User: How can a helical minibinder grip a site made mostly of loops, where histidines and exposed backbone sit among greasy side chains? The target is an Htaa domain-containing protein from Rhodococcus.

Target sequence: MTAGVGPFVVPQVGLTWGIKRSFIRYIATLPDGRHSMSDGAYLGETSYFTFPPVPSPDVPQVMRFGGVVRIGGHGGMLDLLIAEPWVEMTESGPILTVVDPTGPPDRTRRITLAELHPQDSGLAERQYTATLADAGSAIFDHHYPAGTELDTVVIQ

Starting binder: RSKREEIRILFDNLEYLIKRIEEVDREEARKRRRALKRIRRLFEGLSDDYTEVLRRLERFVEEAFKNKSPVLNPMDERFLLNVIRRLLREEQ

Expert: It has to cover nonpolar surface while offering partners to polar groups. Binder helix 1 lies along the target's H74–M77 loop and reaches P31, while helix 4 meets target Y26, H74, M77, L78 and H143. All structures and outcomes here are computed, and no experiment supports them. Each mutant is compared with the incumbent, the best design so far.

User: What do D76E and N82D do together?

Expert: The pair is predicted to weaken binding. In helix 4, D76 hydrogen-bonds to target Y26 and H74, and N82 to target H143. The mutant has no reliable placement, so either the longer acid or the added charge could be responsible.

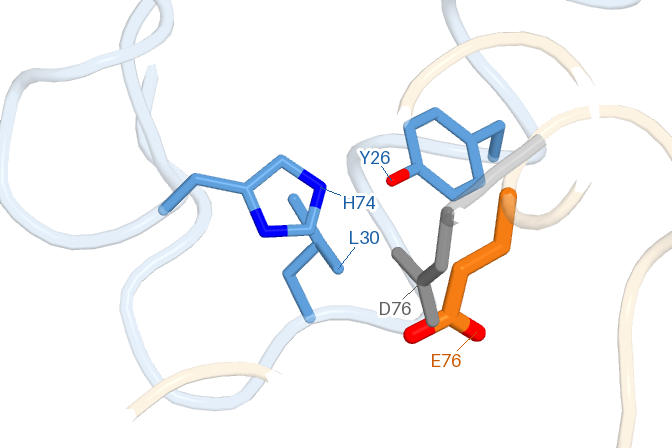
D76E beside target Y26, L30 and H74, with the old side chain gray, the new one orange and target residues blue. Only one of the repeated predictions is pictured each time, with dashes for its possible hydrogen bonds; the text follows the consensus of the predictions, so the two can differ.

User: And N73D?

Expert: It is predicted to be deleterious. N73, in the loop before helix 4, rests against target Y26. A charge may suit that aromatic neighbor poorly, but the mutant's position is too uncertain to tell.

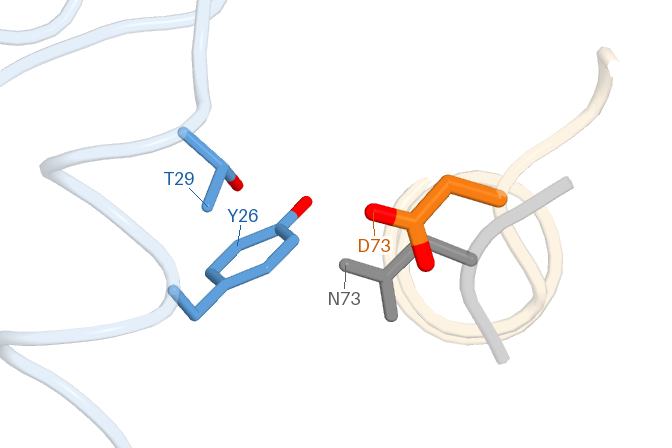
N73D with target Y26 and T29.

User: What about D76A?

Expert: This substitution is predicted to be neutral, so the incumbent stays. Alanine still touches target Y26 but gives up the hydrogen bonds to Y26 and H74. Binder R78 and N82 also lose some contact with target H143. The aspartate's bonds appear dispensable here.

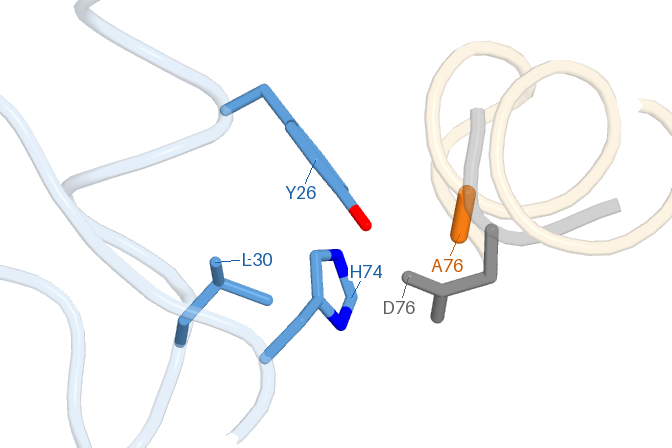
D76A with target Y26, L30 and H74.

User: How does M75Q fare?

Expert: Predicted binding is essentially unchanged, and M75 is retained. Glutamine lies against target Y26 as methionine does, suggesting that this helix 4 position accepts a polar chain of similar length.

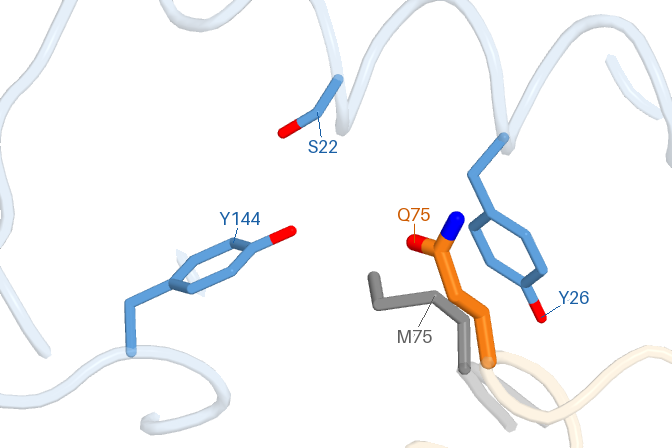
M75Q with target S22, Y26 and Y144.

User: What happens with N13D?

Expert: It is predicted to strengthen binding and becomes the incumbent. In helix 1, N13 hydrogen-bonds to both the backbone and the side chain of target H74. Aspartate keeps the side-chain bond and the packing, though the backbone bond goes, as does binder V83's contact with target M77. A carboxylate may be a better partner for the histidine ring.

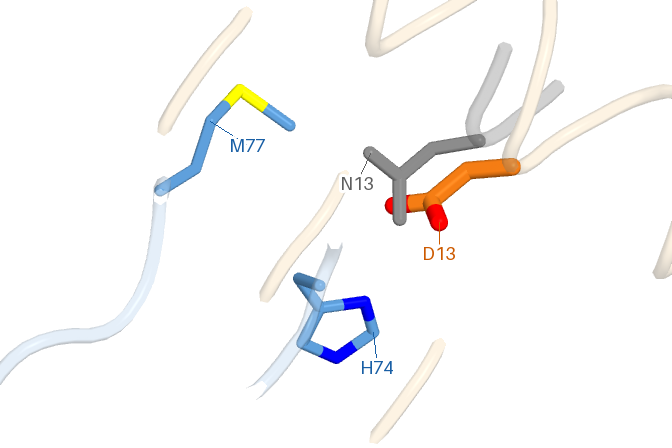
N13D with target H74 and M77.

User: And Y16K?

Expert: The prediction is weaker binding. Y16 in helix 1 leans on target P31, a common pairing of ring with proline, whereas lysine finds no lasting partner. The lost packing or the new charge could matter.

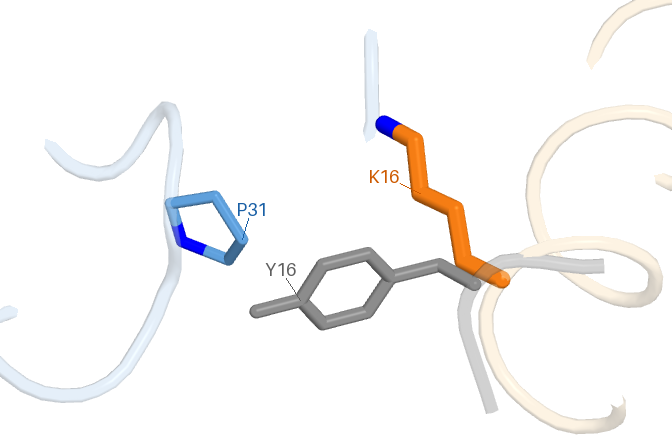
Y16K with target P31.

User: What about I9V with D76I?

Expert: Together they are predicted to be strongly deleterious. I9 in helix 1 covers target G75 and M77, and D76 bonds to target Y26. Valine shortens the first side chain, and isoleucine puts branched bulk at the second. With no dependable model of the complex, their effects cannot be separated.

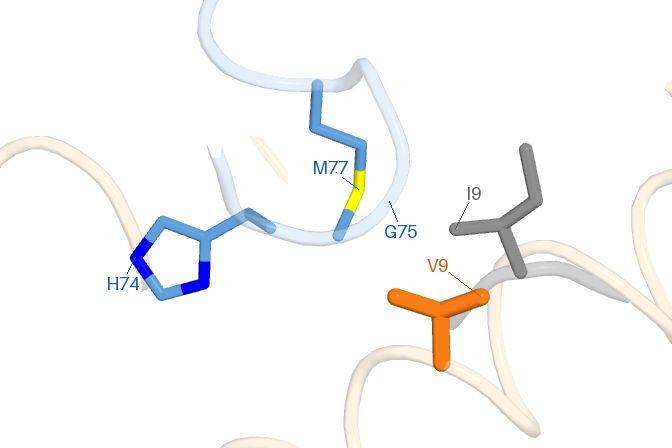
I9V with target H74, G75 and M77.

User: How about F79M with N82S?

Expert: Predicted binding weakens sharply. F79 sits at the center of the interface, among target H74, M77, L78 and H143, with N82 bonding to H143 nearby. Methionine is more flexible and serine has less reach, but the mutant docks too uncertainly to blame either.

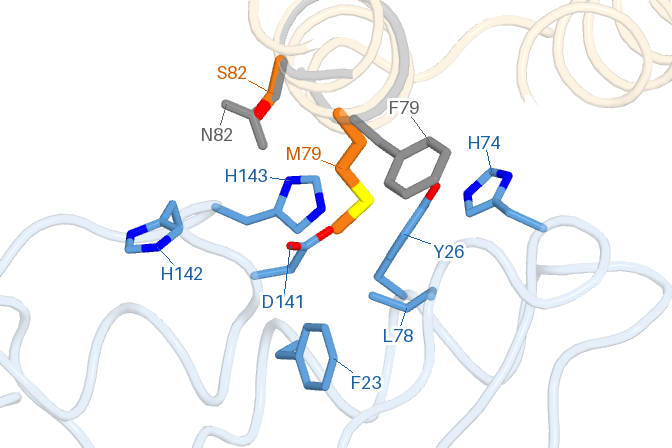
F79M and N82S overlaid on the earlier design's pose, with target F23, Y26, H74, L78 and D141–H143.

User: What does L10M do?

Expert: It is predicted to weaken binding greatly. L10 in helix 1 nestles against target M77, and the mutant lacks a convincing binding position. Both side chains are hydrophobic, so leucine's branched shape may matter, either for that contact or for the binder's fold.

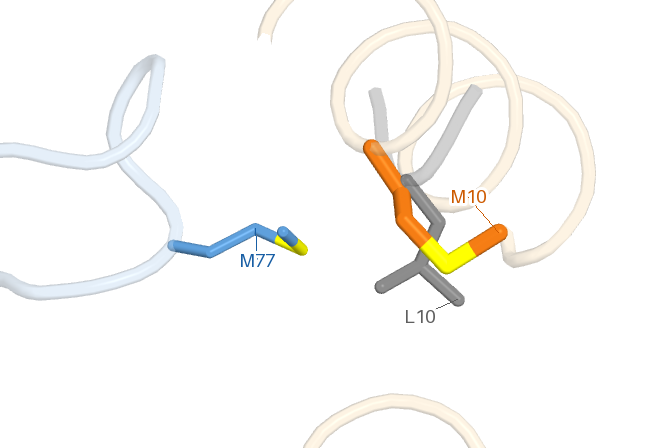
L10M overlaid on the earlier design's pose, with target M77.

User: And F79Y?

Expert: This is predicted to be highly deleterious. Tyrosine adds only a hydroxyl to the ring lodged among target H74, M77, L78 and H143, yet no trustworthy complex emerges. The pocket probably lacks room, or a partner, for that polar tip.

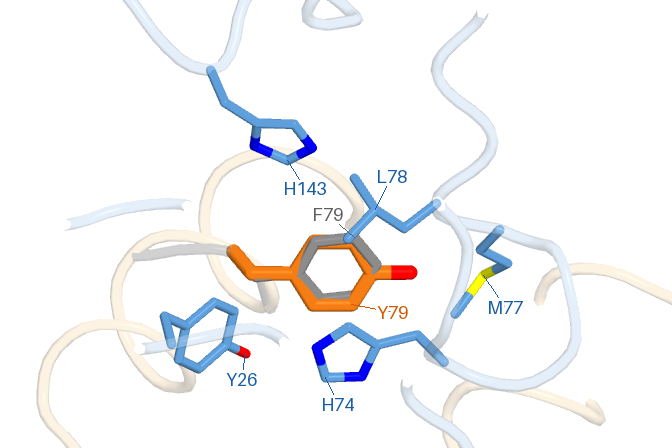
F79Y overlaid on the earlier design's pose, with target Y26, H74, M77, L78 and H143.

User: What about L80Y?

Expert: The substitution is predicted to be beneficial and joins N13D in the incumbent. L80 in helix 4 has no consistent target contact, while tyrosine reaches target H74, plausibly extending the packed surface. Binder D13 now touches target M77, though it also nears the like-charged target D32, and binder R1 loses its bond to the target G76 backbone.

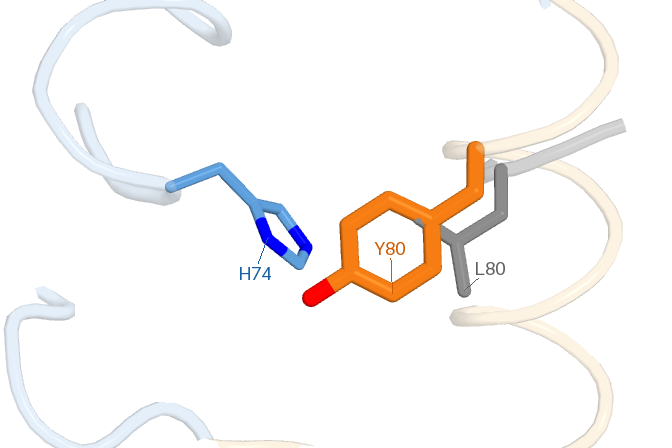
L80Y with target H74.

User: How do M75S and D76W fare together?

Expert: A large loss of binding is predicted. Both original residues lie against target Y26, and D76 also hydrogen-bonds to it. Serine offers less surface and tryptophan may crowd the site, but the mutant's placement is unresolved and neither explanation is isolated.

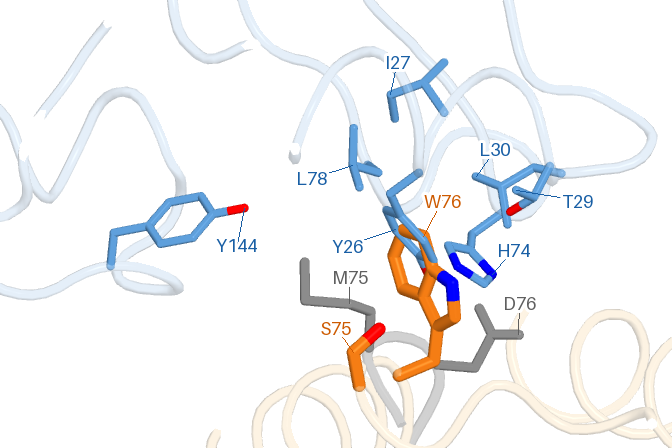
D76W and M75S overlaid on the earlier design's pose, with target Y26, T29, L30, H74 and neighbors.

User: What happens with D13L?

Expert: It is predicted to weaken binding severely. Leucine removes the like-charge approach to target D32 and still touches target H74, but cannot hydrogen-bond to it. Binder I9, L10 and Y80 lose contacts with target G75, M77 and H74, respectively, although binder V83 regains M77. The polar link seems to help seat the binder on this loop.

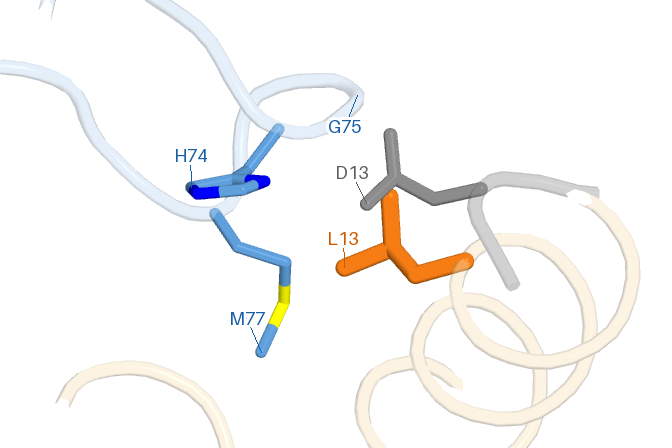
D13L with target H74, G75 and M77.

User: And D13Q?

Expert: This mutant is predicted to be deleterious. Glutamine keeps the hydrogen bond to target H74, and binder R86 gains a salt bridge with target D141. However, position 13 loses target M77, and binder N73 leaves target Y26. Since aspartate also outperforms asparagine, its charge probably helps beyond the hydrogen bond alone.

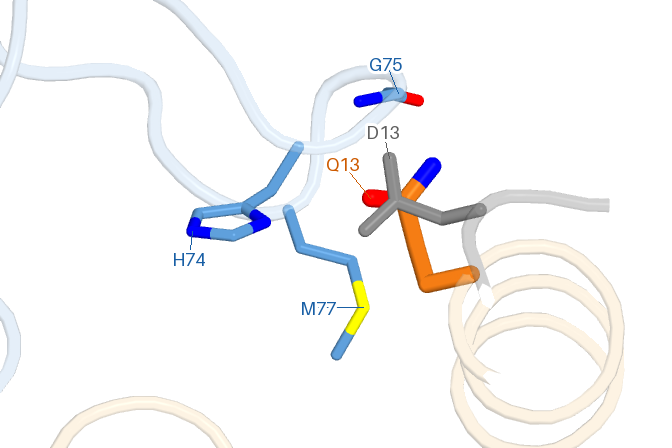
D13Q with target H74, G75 and M77.

User: What about Y16G with F79I?

Expert: The pair is predicted to strengthen binding, and both enter the incumbent. Glycine gives up target P31. Isoleucine keeps target H74, L78 and H143, and trades M77 for Y26. Binder Y80 shifts from target H74 to M77, which binder V83 gains and I9 loses, while binder D76 packs against H74. A compact branched residue may let helix 4 settle better, but neither substitution is tested alone. The P31 contact is evidently not essential in this combination.

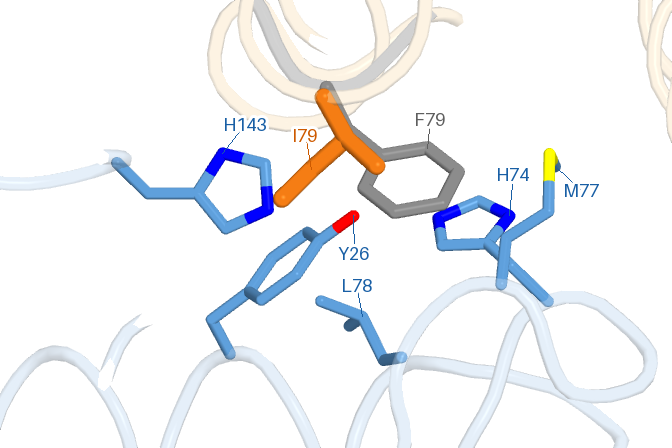
F79I with target Y26, H74, M77, L78 and H143.

User: Which design is best overall?

Expert: The one carrying N13D, Y16G, F79I and L80Y. It has a confidently modelled interface and is predicted to bind far better than the start.

Final binder: RSKREEIRILFDDLEGLIKRIEEVDREEARKRRRALKRIRRLFEGLSDDYTEVLRRLERFVEEAFKNKSPVLNPMDERIYLNVIRRLLREEQ

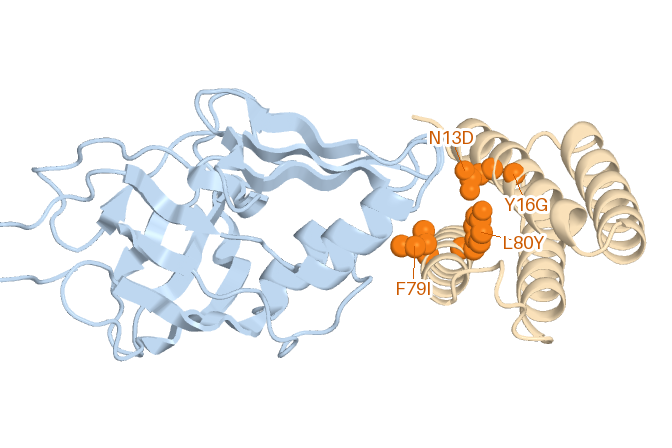
The final complex, with the target pale blue, the binder pale orange and the changed side chains as orange spheres.

User: So what does this target want from a binder?

Expert: The predictions favor nonpolar cover around target H74, M77 and L78, with a well-placed polar partner for H74. On the binder, that means aspartate at 13, leucine at 10, tyrosine at 80 and a hydrocarbon side chain at 79, where isoleucine does well alongside G16. Binder N73, M75 and D76 line target Y26, with glutamine tolerated at 75 and alanine at 76. I9 covers target G75 and N82 bonds to target H143, though neither is varied alone.

The predictions disfavor leucine or glutamine at 13, methionine at 10, lysine at 16, aspartate at 73 and tyrosine at 79. Larger residues at 76 also look risky, although that evidence comes only from paired substitutions.